Client: The target is a Bacteroidales zinc finger of the kind found in FPG and IleRS. The site mixes a loop rich in lysine and arginine with aromatic and aliphatic side chains on strands and helices. How does an antibody Fv satisfy both?

The target sequence: MTTTFENSKGYKVLTLSAAEIKVWVRAKVCDRCGRKISSSGFYVGAVNLMYCPDCYEEWHATAPEKQELQCPRENSHLAKANEYIAEGLSDIKSTKK

The starting Fv: VH: EVQLVQSGPELKKPGASVKVSCKASGYDFTDYYINWVRQAPGQGLEWMGWIDTDDGEPTYADDFKGRFVFSLDTSVSTAYLQISSLKAEDTAVYYCERFLGPENWGQGTLVTVSS VL: DIQVTQSPSSLSASVGDRVTITCITSTDPLFNVNWYQQKPGKVPKLLISGDFFLQPGVPSRFSGSGSGTDFTLTISSLQPEDVATYYCLQIEGFSQTFGQGTKVEIK

Predicted starting complex, target first:
Amino acid sequence: MTTTFENSKGYKVLTLSAAEIKVWVRAKVCDRCGRKISSSGFYVGAVNLMYCPDCYEEWHATAPEKQELQCPRENSHLAKANEYIAEGLSDIKSTKK
Amino acid sequence: EVQLVQSGPELKKPGASVKVSCKASGYDFTDYYINWVRQAPGQGLEWMGWIDTDDGEPTYADDFKGRFVFSLDTSVSTAYLQISSLKAEDTAVYYCERFLGPENWGQGTLVTVSS
Amino acid sequence: DIQVTQSPSSLSASVGDRVTITCITSTDPLFNVNWYQQKPGKVPKLLISGDFFLQPGVPSRFSGSGSGTDFTLTISSLQPEDVATYYCLQIEGFSQTFGQGTKVEIK
Repeated sequence: MTTTFENSKGYKVLTLSAAEIKVWVRAKVCDRCGRKISSSGFYVGAVNLMYCPDCYEEWHATAPEKQELQCPRENSHLAKANEYIAEGLSDIKSTKK
Repeated sequence: EVQLVQSGPELKKPGASVKVSCKASGYDFTDYYINWVRQAPGQGLEWMGWIDTDDGEPTYADDFKGRFVFSLDTSVSTAYLQISSLKAEDTAVYYCERFLGPENWGQGTLVTVSS
Repeated sequence: DIQVTQSPSSLSASVGDRVTITCITSTDPLFNVNWYQQKPGKVPKLLISGDFFLQPGVPSRFSGSGSGTDFTLTISSLQPEDVATYYCLQIEGFSQTFGQGTKVEIK
């Protein structure tokens, strides 16, 4: 369900759909600006931050190359985020329509 | 510019009720959550909970489940905190805060509960 | 049940000193911390969101760092106007928890 990509600076980014945003409370608010996220969100594993589209673009434009940062927790952050999202999606299915 | 303007100070007796208002301006009210934060005299900040400005769904910290009620009137971009059955321990400054972003705090409302 | 421990509870330093305030959380959550400043008699002010984002108008001598359960606010060169109480705030799910605060004074 979640889509992970590597951006032009080497960071792994999790893109969240509206359904995934609804089931993961961390995804509902942009960590930079506080704006509610409803339709499109970006989670950057290396820095453990959730962004709305505008704040992601601003961060991406000014961020250093990932190789310069040594991001040892990137993969564990992404794995934990995917775990929370998968649990949330499973809970929706189990509550029936 | 973003502003949160709270209602004025209140002096109450134990057992009474109070309703604090928080009027927002300068932004789209439904784009952000509203926090409520308490600070007793000489003490630190204490998160009371927040309210979703889209549907009015409140979330309360455990210590604030019961006598504390959050509500909204979105037609006037206003959040409310109501405290019932006031106790002396409720004496504090009550802040509303637009969660994150610049210029985010109301000026605070002092509620004093004394017999 | 989230517990957030700030240290020290108070400190006194000279103008120009490097000051470090630590916020330790009770779990290894996915969430970062925010840092707030409250000057005496004033409302709180957000300094840093999401560990890293210095808010508009906040001097560059303030910085945040950390990961996992250990988070740090640093003032690289303490100034007289930095006399305040500093709070970390951890957000985990629908819960938020303030640290107890760190009072910073000038010697």

Consultant: It begins with heavy-chain aspartates against the target's Arg35 and Lys36, and light Leu30 among the target's Trp24, Tyr43, Ala81 and Tyr84. Numbering is sequential along each chain. All structures and changes in binding here come from prediction, not measurement.

Client: What do light L30F and N32I, in CDR-L1, do?

Consultant: This candidate outperforms in silico and becomes the current lead. Phe30 keeps much of leucine's pocket and adds packing on the target's Val25 and Arg26. Ile32 trades hydrogen bonds to the target's Asn48 for packing on Arg26, Asp31 and Leu49, while light Asp51 gains a salt bridge to the target's Arg32. Fuller nonpolar packing may help, but neither substitution is isolated.

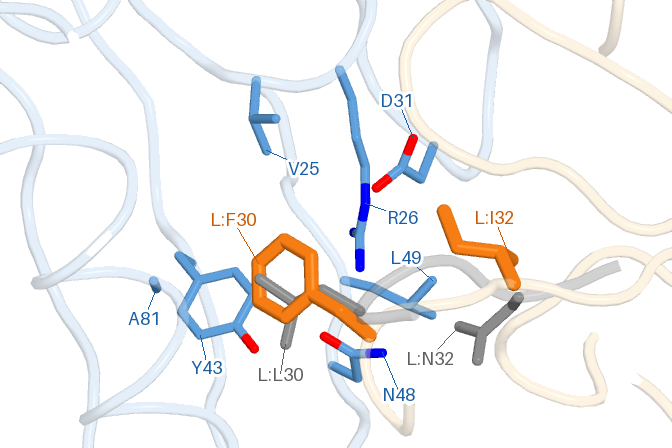
Light L30F and N32I near the target's Val25, Arg26, Asn48 and Leu49, with old side chains gray, new ones orange and target residues blue. Each close-up shows one of several predicted models, with close polar atoms joined by dashes; only those that persist from model to model count as bonds in the text.

Client: And heavy Y32E, in CDR-H1, with light F30Y?

Consultant: Predicted binding is greatly reduced. Glutamate barely reaches the target's Gly34 and Arg35, where the ring lay, so its charge apparently brings little. Light Tyr30 loses most of the pocket, packing instead on the target's His77 and Lys80.

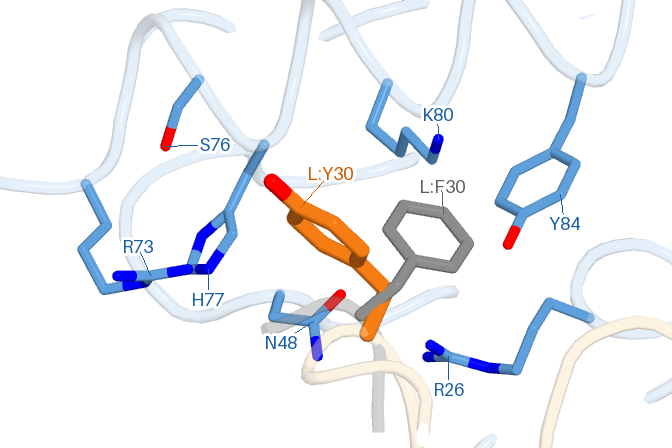
Light F30Y with the target's Arg26, His77 and Lys80.

Client: Light F30M by itself?

Consultant: Predicted binding is essentially unchanged, and Phe30 stays. Methionine covers nearly the same target residues, suggesting that a flexible hydrophobic chain can replace the ring.

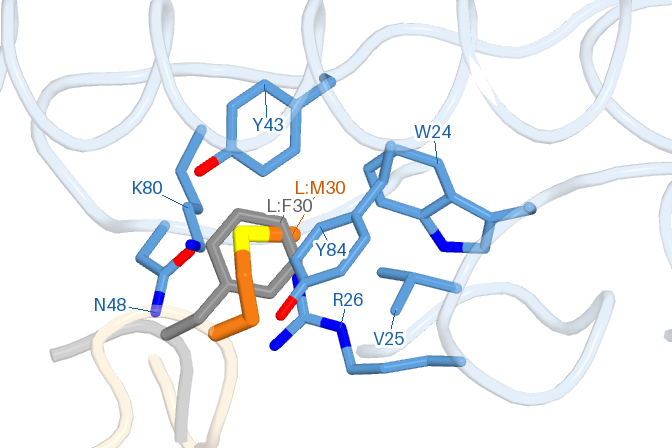
Light F30M with the target's Trp24, Tyr43 and Tyr84.

Client: What about heavy L100E in CDR-H3 and light D51R in CDR-L2?

Consultant: The pair is inferior by the score. Leucine packs on the target's Asp31, Cys33 and Gly34, which glutamate only grazes. Light Arg51 loses the salt bridge to the target's Arg32 and the hydrogen bond to Tyr51, bonding to Val47's backbone instead. Either could be responsible, since each brings its charge toward a like one.

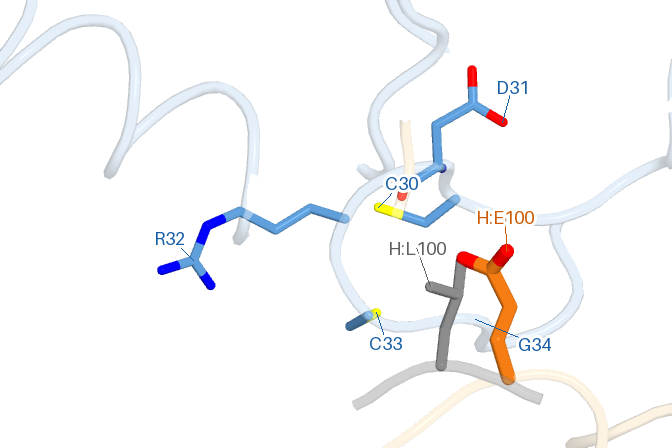
Heavy L100E with the target's Asp31, Cys33 and Gly34.

Client: Heavy W50M with light F30Y, D51R and F94S?

Consultant: The calculation strongly disfavors them. Heavy Met50 in CDR-H2 and light Ser94 in CDR-L3 give up aromatic packing around the target's Ala27. Light Tyr30 loses the target's Trp24 and Tyr43, and light Arg51 again lacks the salt bridge. The blame cannot be apportioned.

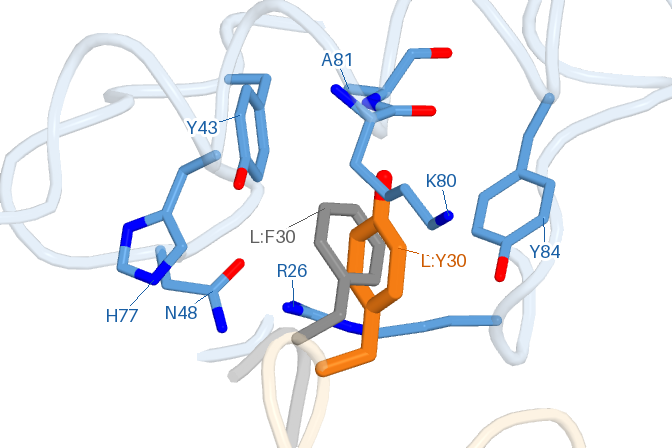
Light F30Y with the target's Tyr43, Ala81 and Tyr84.

Client: How do heavy Y32R and light G50S, in CDR-L2, fare?

Consultant: They are expected to reduce affinity. Heavy Arg32 keeps tyrosine's packing but puts positive charge beside the target's Arg35, a plausible repulsion. Light Ser50 gains a hydrogen bond to the target's Asp31 backbone, yet heavy Asp54 and light Asp51 lose their salt bridges.

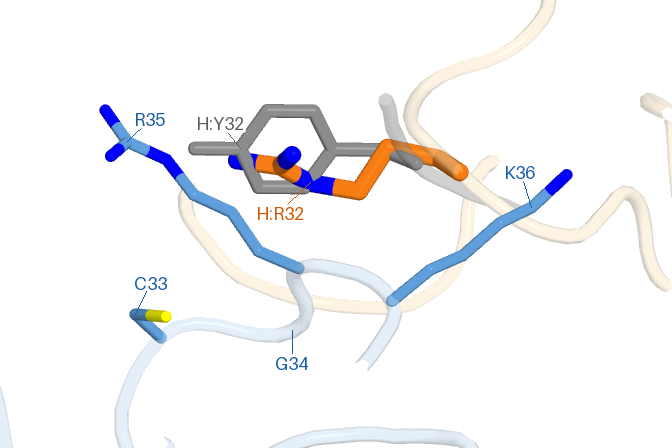
Heavy Y32R with the target's Gly34 and Arg35.

Client: Heavy D54E, in CDR-H2, with light F31L, S49R and G93I?

Consultant: This candidate underperforms badly in silico. The longer heavy Glu54 loses the salt bridge to the target's Lys36, and light Leu31 its backbone bond to the target's Asn48. Light Arg49, in the framework, reaches the target's Asp31, and light Ile93 reaches Tyr84. The pose shifts, perhaps to accommodate their bulk.

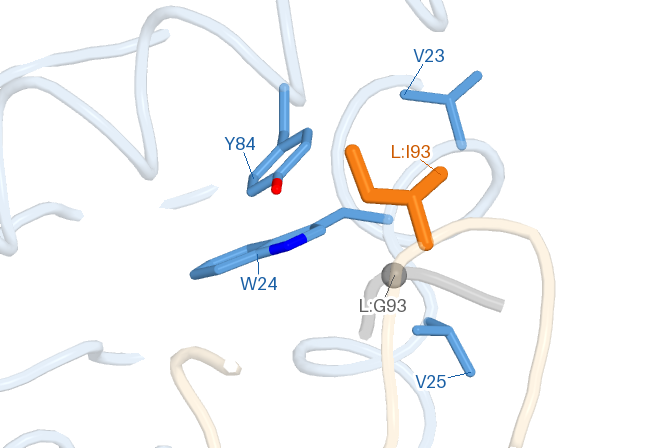
Light G93I with the target's Val25 and Tyr84, the old binder laid onto the new pose.

Client: Heavy T53V, F99M and L100F, plus light D51E?

Consultant: Predicted binding falls steeply. Heavy Val53 lacks the hydroxyl that bonded to the target's Lys36, and light Glu51 holds no steady contact despite keeping its charge. Heavy Met99 and Phe100 pack on the target's Val29, but leucine's contacts with Asp31 and Cys33 go. Shape and reach seem to matter here.

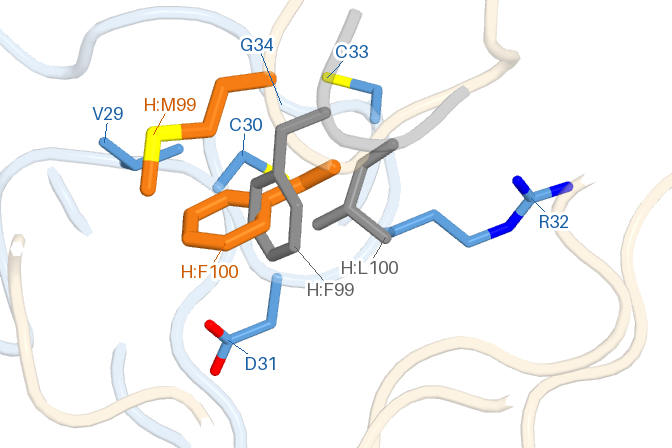
Heavy L100F and F99M with the target's Val29, Cys33 and Gly34.

Client: Light F94G alone?

Consultant: It is about level by the score and is not kept. Packing on the target's Arg26 and Ala27 disappears while light Phe31 picks up Arg26, so this ring appears dispensable.

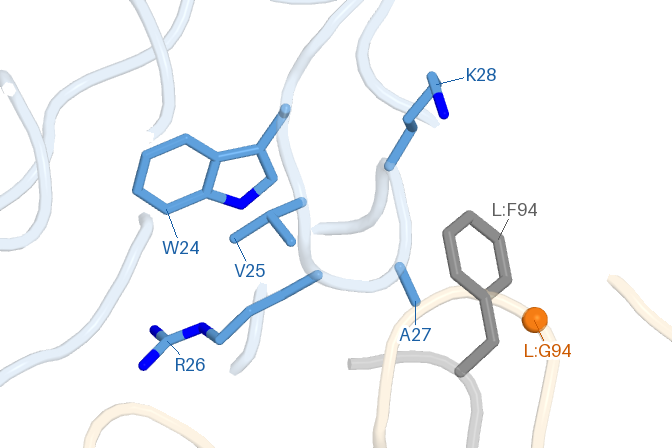
Light F94G with the target's Arg26 and Ala27.

Client: And light F31N, in CDR-L1?

Consultant: It is favored by the calculation and joins the current lead. Its backbone bond to the target's Asn48 is the same as before. Light Ser49 and Gly50 gain bonds to the target's backbone at Arg32 and Asp31, while light Asp51 loses its contacts. The benefit may be indirect, as the asparagine's own contacts do not explain it.

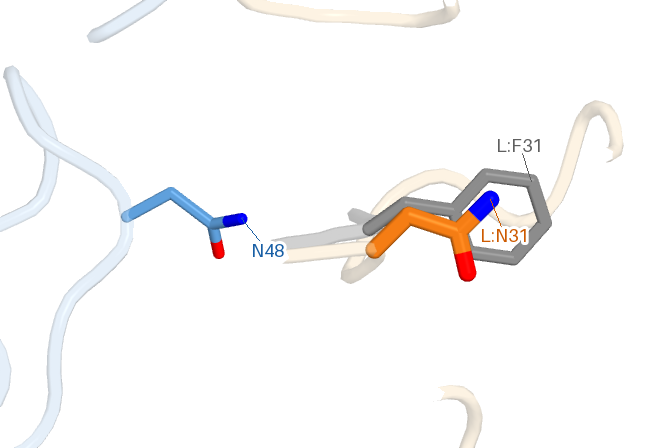
Light F31N with the target's Asn48.

Client: Heavy F99L with light F30Y, S49G and F53Y?

Consultant: They are far inferior by the score. Light Tyr30 leaves the pocket for the target's Asn48, Arg73 and His77. Light Tyr53 keeps only the target's Arg32, losing Leu49, Tyr51 and Trp59. Light Gly49 makes no steady contact, and heavy Leu99 barely meets the target's Val29. The combined loss of packing is a likely cause.

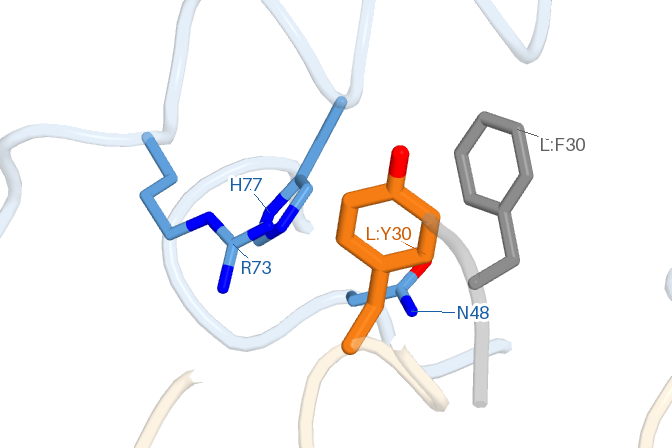
Light F30Y with the target's Asn48, Arg73 and His77, the old binder laid onto the new pose.

Client: What does light F30Y do on its own?

Consultant: It is expected to reduce affinity. Tyrosine hydrogen-bonds to the target's backbone at His77, Lys80 and Ala81, but stops packing on Tyr43 and Ala81. I infer that a hydroxyl fits this largely nonpolar pocket poorly, even when it finds partners.

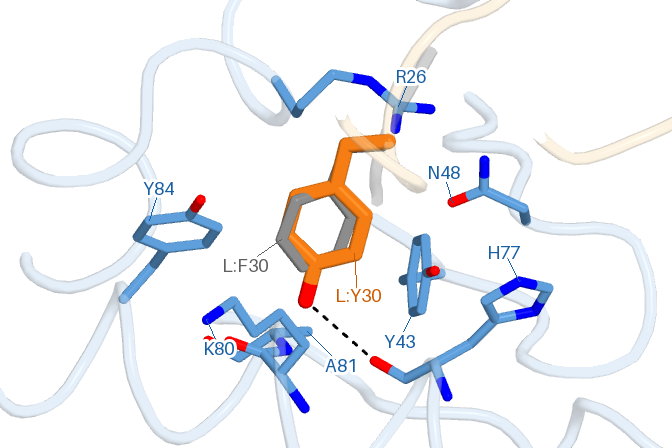
Light F30Y with the target's Tyr43, His77, Lys80 and Ala81.

Client: Heavy D31S, in CDR-H1?

Consultant: Predicted binding hardly moves, so aspartate stays. A hydrogen bond replaces the salt bridge to the target's Arg35, and the backbone bond to Lys36 persists. A neutral polar partner seems sufficient.

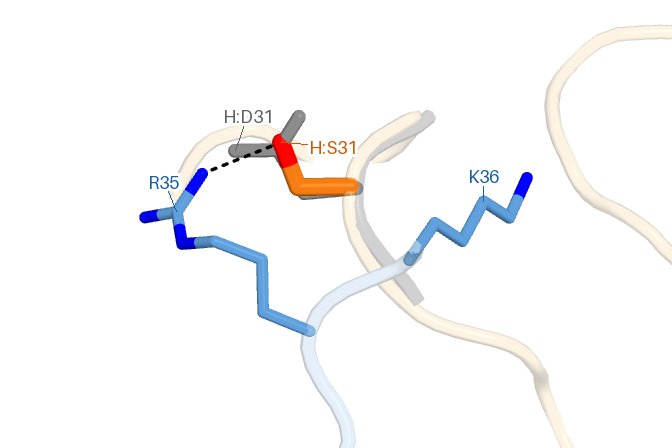
Heavy D31S with the target's Arg35 and Lys36.

Client: Heavy Y33N with light P29D, N31L and F94R?

Consultant: This candidate is superior by the score and becomes the current lead. In CDR-L1, Asp29 forms a salt bridge to the target's Arg73, where proline offered only glancing contacts nearby, and Leu31 keeps the backbone bond to the target's Asn48. Heavy Asn33 swaps packing for a hydrogen bond to the target's Lys36, and light Asp51 regains its salt bridge. These polar pairings may outweigh light Arg94 lying near the target's like-charged Lys28, though no substitution can be credited alone.

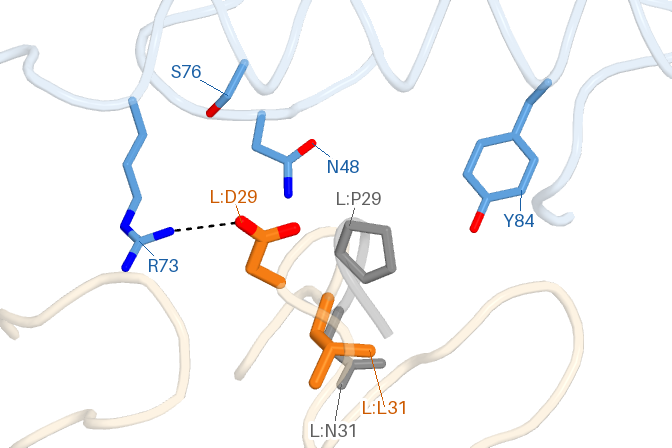
Light P29D and N31L with the target's Asn48 and Arg73.

Client: Heavy F99Y with light L31T, I32W and G93M?

Consultant: They underperform in silico. Light Thr31 loses the backbone bond to the target's Asn48, light Trp32 drops the target's Arg26, and light Asp28 takes over Asp29's salt bridge. CDR-L1 seems disturbed, and new packing by heavy Tyr99 and light Met93 does not compensate.

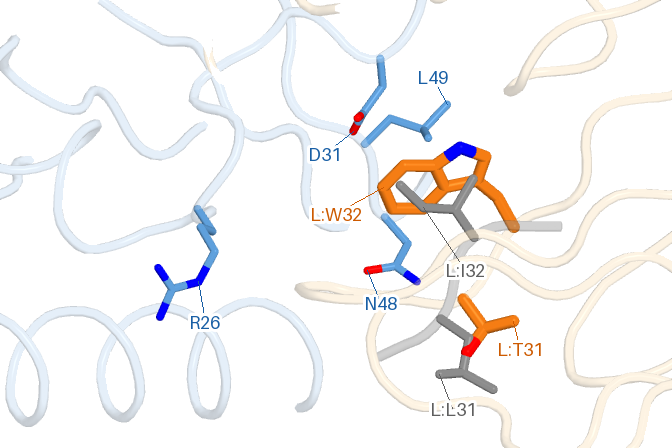
Light I32W and L31T with the target's Arg26, Asn48 and Leu49.

Client: Heavy T30D and L100E with light F30W and D51Y?

Consultant: The calculation disfavors the set. Heavy Asp30 keeps its backbone bond to the target's Lys36, and light Trp30 fills the pocket and adds hydrogen bonds. However, heavy Glu100 again loses leucine's packing, and light Tyr51 cannot form the salt bridge. Tryptophan's own effect remains unknown.

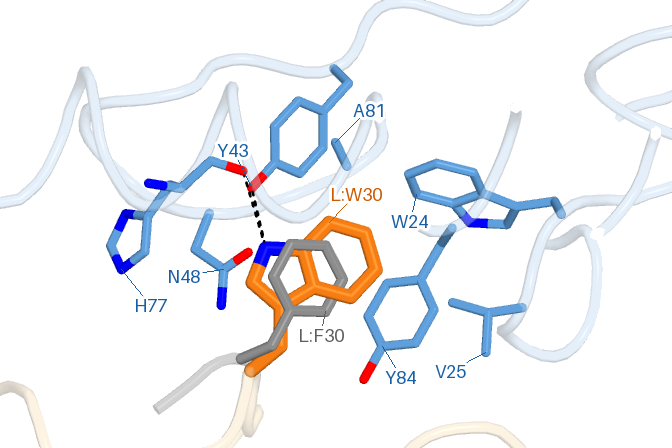
Light F30W with the target's Trp24, Tyr43, Asn48 and His77.

Client: Heavy N33E, in CDR-H1?

Consultant: Predicted binding is reduced. Glutamate turns the hydrogen bond to the target's Lys36 into a salt bridge, but light Asp51 and heavy Leu100 lose contact with the target's Arg32. Heavy Asp52 and Asp54 already pair with that lysine, so another acid may crowd them.

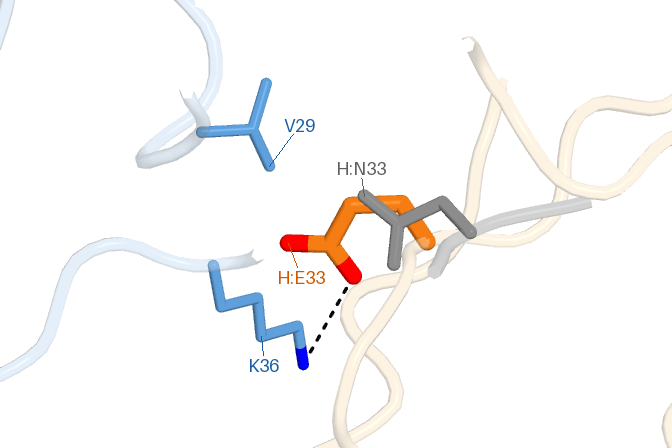
Heavy N33E with the target's Val29 and Lys36.

Client: Which design comes out best overall?

Consultant: The one carrying heavy Y33N and light P29D, L30F, F31L, N32I and F94R. It far outperforms the start in silico, with a confidently predicted interface.

Its sequence: VH: EVQLVQSGPELKKPGASVKVSCKASGYDFTDYNINWVRQAPGQGLEWMGWIDTDDGEPTYADDFKGRFVFSLDTSVSTAYLQISSLKAEDTAVYYCERFLGPENWGQGTLVTVSS VL: DIQVTQSPSSLSASVGDRVTITCITSTDDFLIVNWYQQKPGKVPKLLISGDFFLQPGVPSRFSGSGSGTDFTLTISSLQPEDVATYYCLQIEGRSQTFGQGTKVEIK

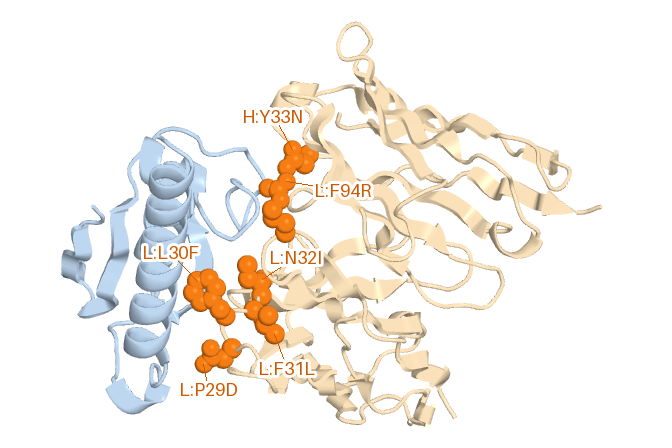
The final complex, target pale blue and binder pale orange, with side chains that differ from the start as orange spheres.

Client: So what does this target want from a binder?

Consultant: The predictions favor a hydrophobic side chain at light 30, phenylalanine or methionine, against the target's Trp24, Tyr43 and Tyr84. They favor heavy Asp52, Thr53, Asp54 and neutral Asn33 around the target's Lys36, and light Asp29 and Asp51 facing the target's Arg73 and Arg32. Heavy Tyr32 and Leu100, with light Ile32 and Phe53, supply packing. Much of this rests on grouped substitutions. Heavy 31 tolerates serine, and light 94 needs no ring.

The clearest things to avoid are tyrosine at light 30 and glutamate at heavy 33. Less certainly, the predictions disfavor charge at heavy 32 or 100, arginine at light 51, and lengthening heavy Asp54 or light Asp51 to glutamate.